# Designing a nanobody against a carboxypeptidase regulatory-like domain

Target, a carboxypeptidase regulatory-like domain-containing protein from Thermodesulfobacteriota: MRNHLSVFLLTLVFLCCATHGAHAHKVNIFAYVEGGTVFTESYFPDGKPVSGGLIEVQDTKGNKLLEGKTDEKGLFSFPLPKNENLTIIINATMGHKNSFLLKESEM

Starting nanobody, numbered sequentially: EVQLVESGGGQVETGGSLRLSCQASGSTSDIWLMAWFRQRPGKEREFVATINLLGDRETYGSSVKGRFTISRDNAKSTVYLQMNSLKPEDTAVYYCYAKRDNEQSWGQGTQVTVSS

Backbone model:
Amino acid sequence: MRNHLSVFLLTLVFLCCATHGAHAHKVNIFAYVEGGTVFTESYFPDGKPVSGGLIEVQDTKGNKLLEGKTDEKGLFSFPLPKNENLTIIINATMGHKNSFLLKESEM
Amino acid sequence: EVQLVESGGGQVETGGSLRLSCQASGSTSDIWLMAWFRQRPGKEREFVATINLLGDRETYGSSVKGRFTISRDNAKSTVYLQMNSLKPEDTAVYYCYAKRDNEQSWGQGTQVTVSS
Repeated sequence: MRNHLSVFLLTLVFLCCATHGAHAHKVNIFAYVEGGTVFTESYFPDGKPVSGGLIEVQDTKGNKLLEGKTDEKGLFSFPLPKNENLTIIINATMGHKNSFLLKESEM
Repeated sequence: EVQLVESGGGQVETGGSLRLSCQASGSTSDIWLMAWFRQRPGKEREFVATINLLGDRETYGSSVKGRFTISRDNAKSTVYLQMNSLKPEDTAVYYCYAKRDNEQSWGQGTQVTVSS
């Protein structure tokens, strides 16, 4: 029962999420730290930059530390707000979003 | 799950060159970006270079720009790091990184040692 029913339910959930997620995950983001500054790059699947995308930075508790918008090259940078894992979220138009986990060990 | 295996590390004299390889295996479809990081002795892990899925967008850390080149072979699920004009400061463990849609994966690293 659990093997087949659980797989079927998970498949249905993945199908629903994949349909909605196809728009939510049609962008991607990468980030790194250099000289105490966090640099982010956001792009679409075809390599085009996410211009004017909304960046939100959260701490490990989910608190918003800051926000901003990407420039015409899909770039946004900010001073490292604290030395702990950060979740960096990109929201583009039409509901496309993704995130990047920046680990403390990369700071 | 994606597994990343680095190779090509070793010892080289100042001014020399090495080429690192990172082969991805497992669920390798939809890897959006691959990158190299390094950890120098006593330092935090630092960014070296990244390349997107298409291979048309490359970003380099300031300390390696102009000396290192990242490239990618999608048919082999492999990324390369050509390291030229090596300096003792480039001595580090070099780590491969891949980002799929919402998953981040790291390799175990390969040692590069640049002697004076």

All structures and outcomes here are computed predictions, with no laboratory measurement behind them.

## 1. Asp101Glu

Asp101, in the binder's CDR3, hydrogen-bonds to target Asn98 through both side chain and backbone. What does lengthening it do?

Predicted binding is weaker, so the starting design remains the parent. Only the backbone bond survives, suggesting that glutamate overreaches.

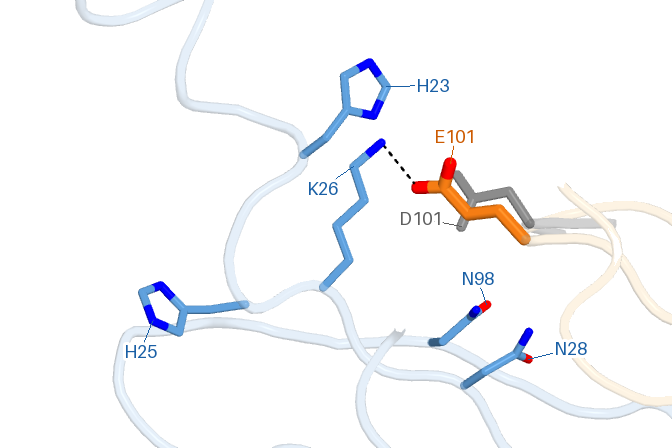
Asp101Glu near target His25 and Asn98, with the old side chain gray, the new one orange and target residues blue. The close-ups each come from a single predicted structure, whose polar contacts are dashed; the text follows the consensus of the predictions, so the two can differ.

## 2. Lys99Tyr

CDR3's Lys99 lies against target Phe100 and hydrogen-bonds to target Asn28 and the Ser99 backbone. How does tyrosine compare?

It badly underperforms in silico. Tyrosine still reaches Phe100 but makes neither bond, and binder Tyr97 loses Phe100. The rigid ring may crowd this spot.

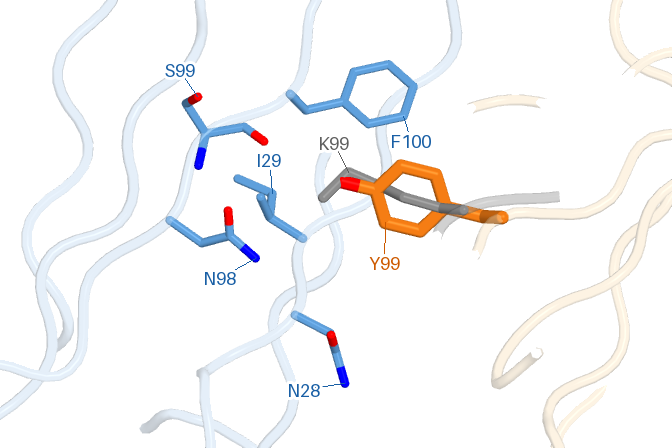
Lys99Tyr near target Asn28, Ser99 and Phe100.

## 3. Leu33Ser and Arg57Glu

Leu33 in CDR1 contacts target Phe30 and Tyr43, while Arg57 in CDR2 hydrogen-bonds to the target backbone at Ser42 and Lys73. What follows from changing both?

Predicted binding is far weaker, and no reliable pose emerges. Lost hydrophobic bulk and a reversed charge are both plausible causes.

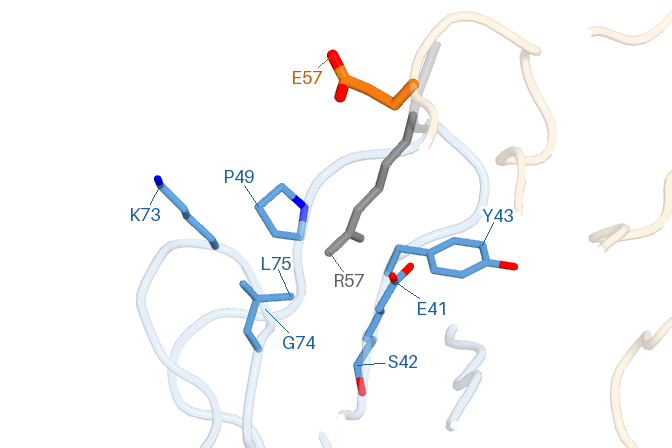
Arg57Glu overlaid on the parent's pose, near target Glu41, Ser42 and Lys73.

## 4. Thr59Ser and Tyr97Ala

CDR2's Thr59 touches target Tyr32 and Glu41, hydrogen-bonding to the latter; CDR3's Tyr97 contacts target Phe30 and Phe100. What if both shrink?

The variant underperforms in silico. The pose shifts, and serine keeps the bond while alanine makes no stable contact. Lost aromatic packing may matter, though neither change is isolated.

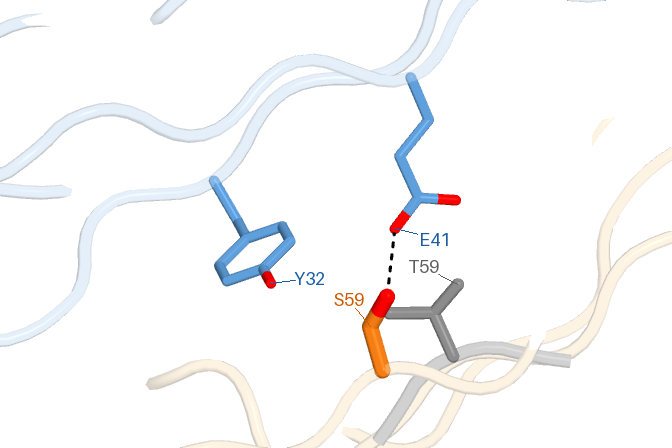
Thr59Ser beside target Tyr32 and Glu41.

## 5. Arg57Glu and Thr59Val

Binder Arg57 bonds to the target backbone and binder Thr59 to target Glu41. How does this pair of replacements fare?

Predicted binding is much weaker, with no trustworthy pose. Neither new side chain normally donates hydrogen bonds, and Glu57 might repel Glu41. Both variants carrying Arg57Glu lose their pose, which implicates it without isolating it.

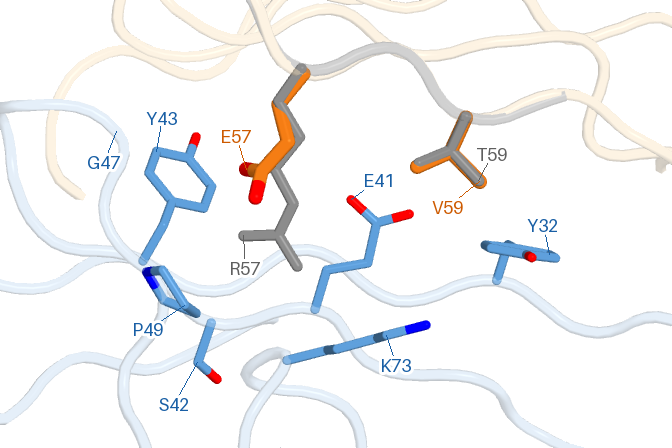
Arg57Glu and Thr59Val overlaid on the parent's pose, near target Tyr32, Glu41 and Lys73.

## 6. Asn52Ser

Asn52 in CDR2 only grazes target Gly47. What does a smaller polar residue do?

It underperforms in silico. Serine has no lasting contact, the pose moves, and binder Trp32 loses target Val27, Asn28 and Pro45. Asparagine may help shape the loop.

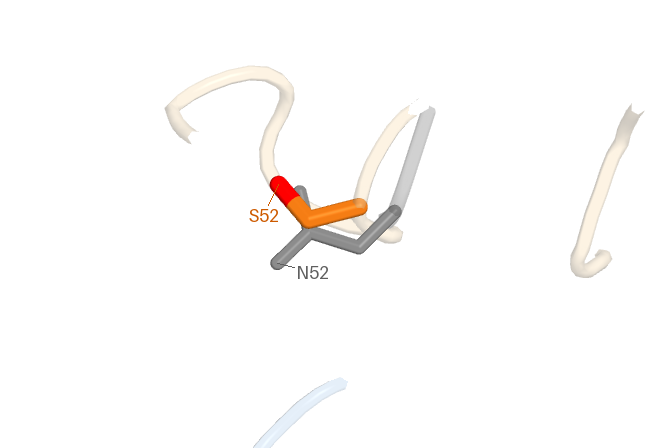
Asn52Ser, with the parent overlaid on the new pose and no target residue close enough to show.

## 7. Leu33Met and Tyr97Val

Binder Leu33 and Tyr97 share target Phe30 and reach target Tyr43 and Phe100, respectively. How do other hydrophobic residues compare?

Predicted binding is weaker. Methionine keeps only Phe30, and valine holds neither ring. As with alanine, position 97 seems too short, although Leu33Met may contribute.

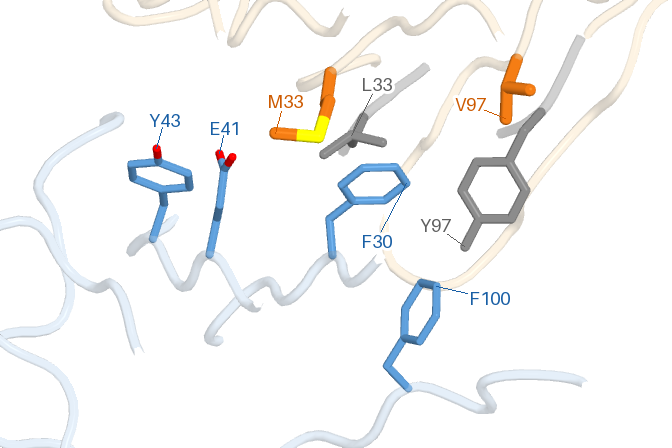
Leu33Met and Tyr97Val near target Phe30, Tyr43 and Phe100.

## 8. Ala35Met

CDR1's Ala35 rests against target Phe30. What happens with a longer side chain?

The variant underperforms by a wide margin in silico. Methionine still touches Phe30, but the pose shifts and binder Trp32 and Glu44 lose contacts. There is probably little spare room here.

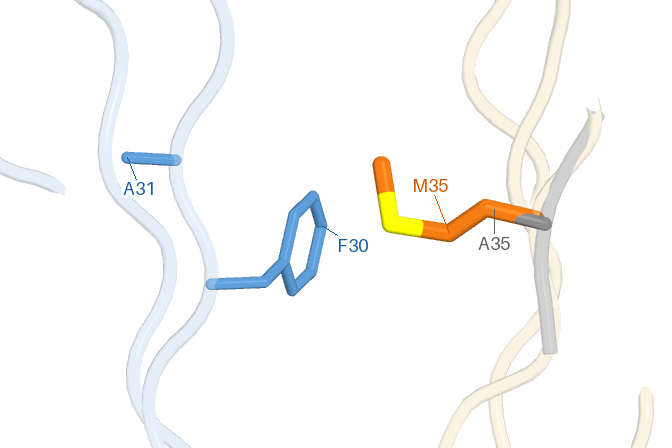
Ala35Met beside target Phe30 and Ala31.

## 9. Gly55Ser and Glu58Thr

Neither Gly55 nor Glu58, both in CDR2, consistently touches the target. What comes of replacing them?

The variant outperforms the parent in silico and takes its place. Ser55 brushes target Gly47, which binder Leu54 now contacts, while Thr58 makes no stable contact. Binder Trp32 trades target Val27 and Pro45 for Ile29. Similar rearrangements accompany variant 7, so they explain little; a stiffer loop or less negative charge might be responsible.

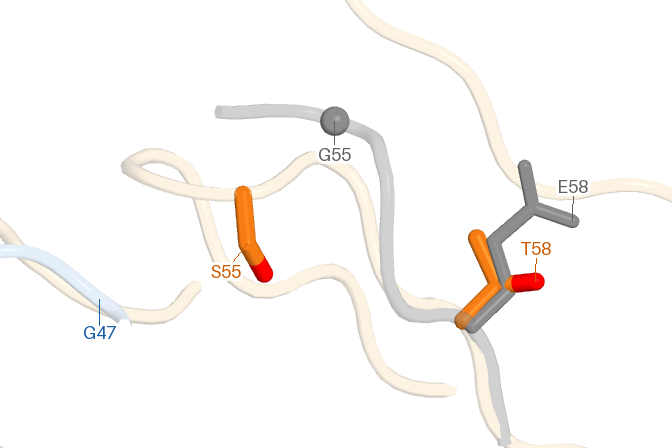
Gly55Ser and Glu58Thr near target Gly47, with the parent overlaid on the new pose.

## 10. Asn52Phe

Binder Asn52 now lightly touches target Tyr43 and Gly47. How does an aromatic ring fare?

Predicted binding is far weaker. Phenylalanine meets Tyr43, but the pose shifts, with binder Leu54 losing Gly47 and Thr59 losing target Tyr32. Given the serine result, asparagine's size and polarity seem to suit this loop.

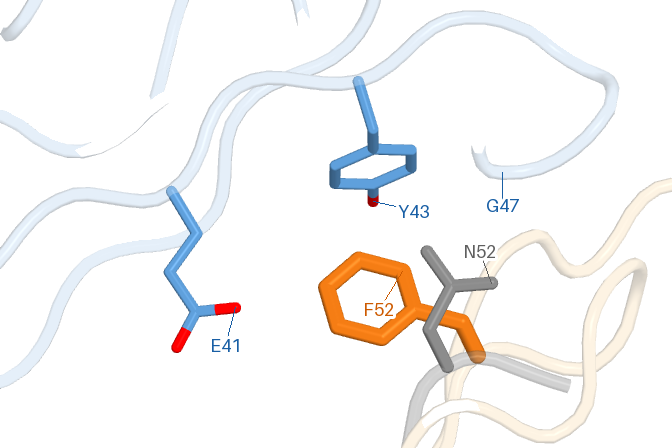
Asn52Phe near target Glu41, Tyr43 and Gly47.

## 11. Leu54Ala

CDR2's Leu54 lies against target Asp46 and Gly47. What does trimming it do?

Predicted binding is stronger, making this variant the parent. Alanine keeps Asp46, and binder Ser55 settles against Gly47. A small side chain probably fits this polar target loop more comfortably.

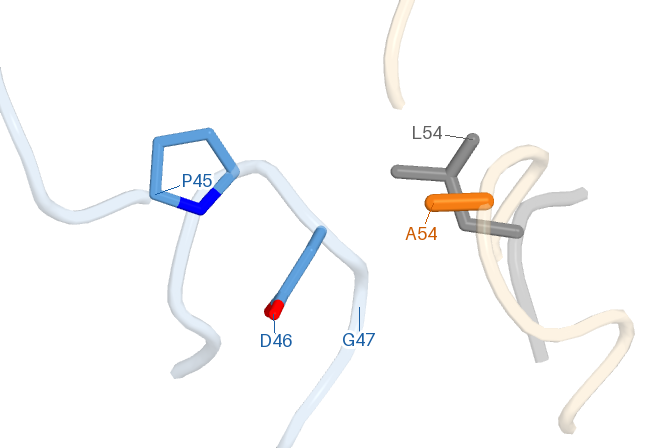
Leu54Ala beside target Pro45, Asp46 and Gly47.

## 12. Asp30Asn

CDR1's Asp30 has no persistent target contact. Does its charge matter?

Predicted binding is essentially unchanged, and the parent stays. Asparagine also finds no partner, so the charge appears unimportant.

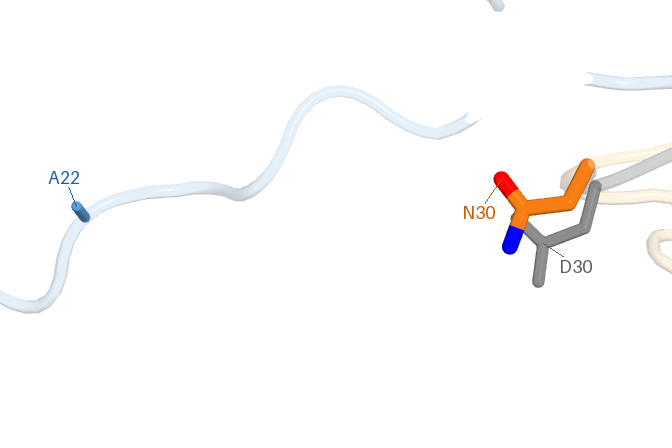
Asp30Asn near target Ala22.

## 13. Ser55His and Thr59Arg

Binder Ser55 touches target Gly47, while Thr59 contacts target Tyr32 and bonds to Glu41. What if both grow?

The variant underperforms in silico. Histidine bonds to the Gly47 backbone, and arginine bonds to Tyr32 and forms a salt bridge with Glu41. However, binder Ala54, Arg57 and Lys99 lose packing, so the added bulk may cost more than the bonds return.

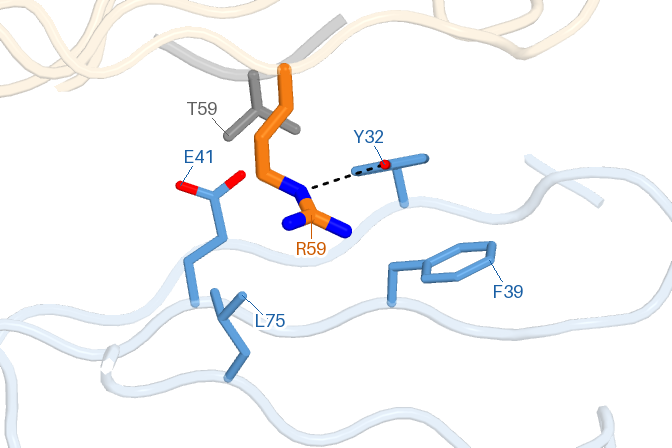
Thr59Arg near target Tyr32, Glu41 and Leu75.

## 14. Asp30Phe

Binder Asp30 still has no regular partner on the target. What difference does a large hydrophobic residue make?

The variant performs about level with the parent in silico and is not kept. The ring makes no stable contact, suggesting that this position lies outside the interface.

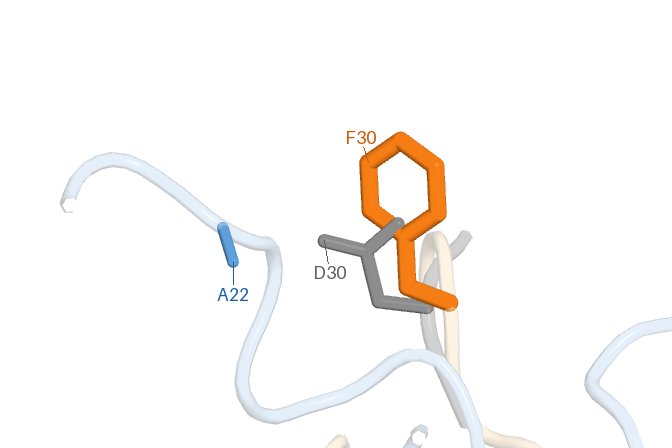
Asp30Phe near target Ala22.

## 15. Leu33Thr and Lys99Glu

In this parent, binder Leu33 contacts target Phe30, and Lys99 touches only target Phe100. How do threonine and glutamate compare?

Predicted binding is much weaker. They retain those contacts and add hydrogen bonds to target Tyr43 and Asn28, respectively, but binder Trp32 and Phe37 lose Phe30. Polar groups may be costly to bury here, though either change could be responsible.

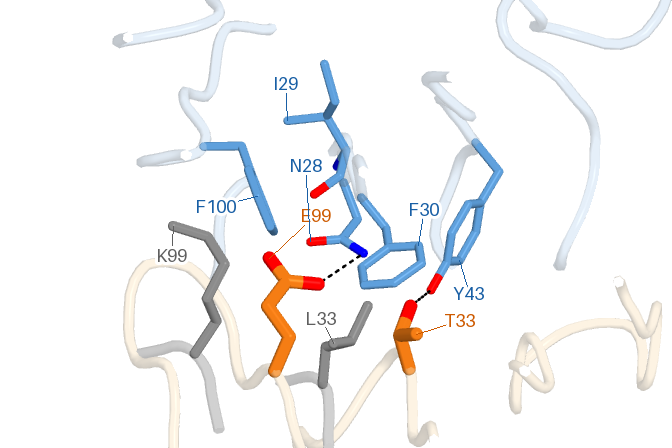
Leu33Thr and Lys99Glu near target Asn28, Phe30, Tyr43 and Phe100.

## 16. Lys99Leu

Binder Lys99 lies against target Phe100, without its original hydrogen bonds. What does leucine do?

It outperforms lysine in silico, and the variant becomes the parent. Leucine contacts both target Phe30 and Phe100, while framework Glu44 and Arg45 regain target Met107 and Ser105. A medium-sized nonpolar residue likely suits these rings better than a charged one or bulky tyrosine.

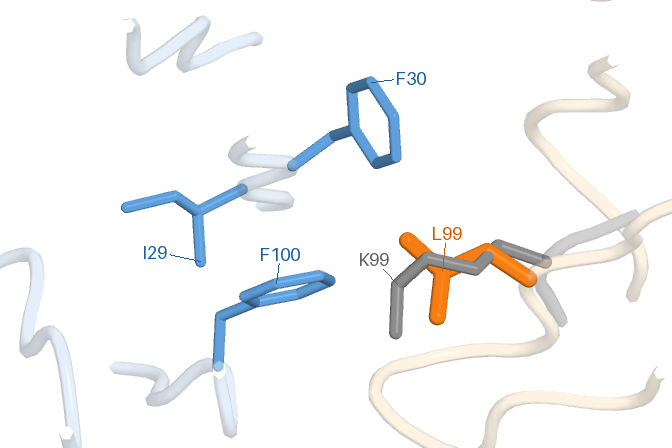
Lys99Leu near target Ile29, Phe30 and Phe100.

## 17. Trp32Glu and Arg57Phe

CDR1's Trp32 covers target Asn28, Ile29, Phe30 and Tyr43; binder Arg57 bonds to Tyr43 and the target's Lys73 backbone. What follows from replacing both?

The variant greatly underperforms in silico. Glutamate bonds to Tyr43 but loses Ile29 and Phe30, and phenylalanine merely skims target Glu41. Each change plausibly removes an anchor.

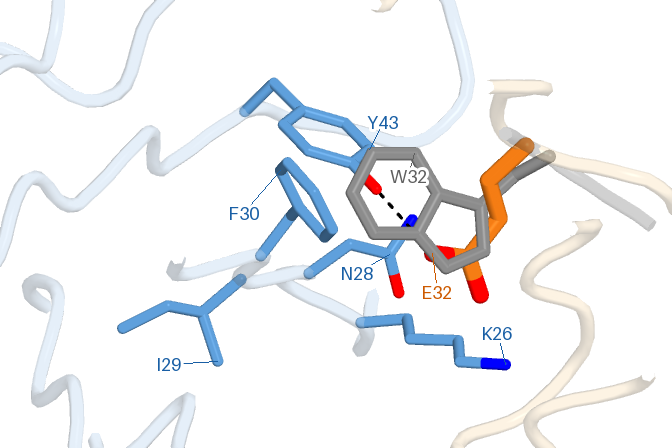
Trp32Glu near target Asn28, Ile29, Phe30 and Tyr43.

## What the target wants

The best design is variant 16, carrying Leu54Ala, Gly55Ser, Glu58Thr and Lys99Leu. Its predicted binding is far stronger than the starting design's, with a confidently modelled interface.

Final sequence: EVQLVESGGGQVETGGSLRLSCQASGSTSDIWLMAWFRQRPGKEREFVATINLASDRTTYGSSVKGRFTISRDNAKSTVYLQMNSLKPEDTAVYYCYALRDNEQSWGQGTQVTVSS

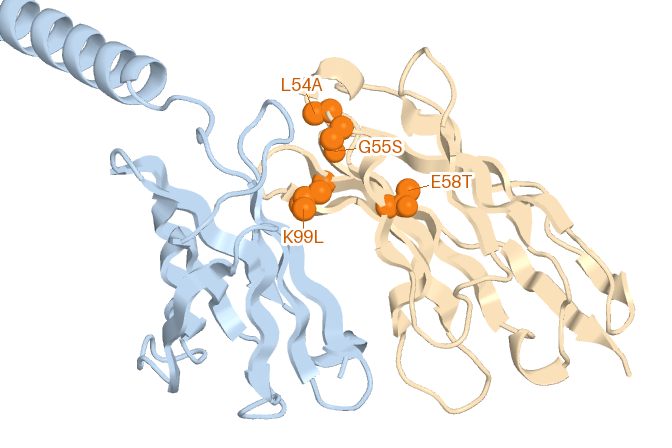
The final complex, with the target pale blue, the binder pale orange and changed side chains as orange spheres.

The predictions favor hydrophobic cover for the target's strand residues Phe30 and Phe100. Binder Trp32, Leu33, Phe37, Phe47, Thr50, Tyr97 and Leu99 surround Phe30, and Leu99 also reaches Phe100. Leucine is the best residue tried at 99, while large aromatics at 32 and 97 are supported only by paired changes.

Around this core, the predictions favor retaining the hydrogen bonds from binder Arg57 to target Tyr43 and Lys73, Thr59 to target Glu41, and Asp101 to target His25 and Asn98. Facing the target's Asp46 and Gly47, they favor small residues at binder positions 54 and 55, with asparagine kept at 52. Binder position 30 tolerates both replacements tried.

They disfavor methionine at binder position 35, aromatic rings at 52 and 99, glutamate at 101, and combinations that remove Arg57 or make the core more polar. Extra hydrogen bonds alone do not ensure stronger predicted binding.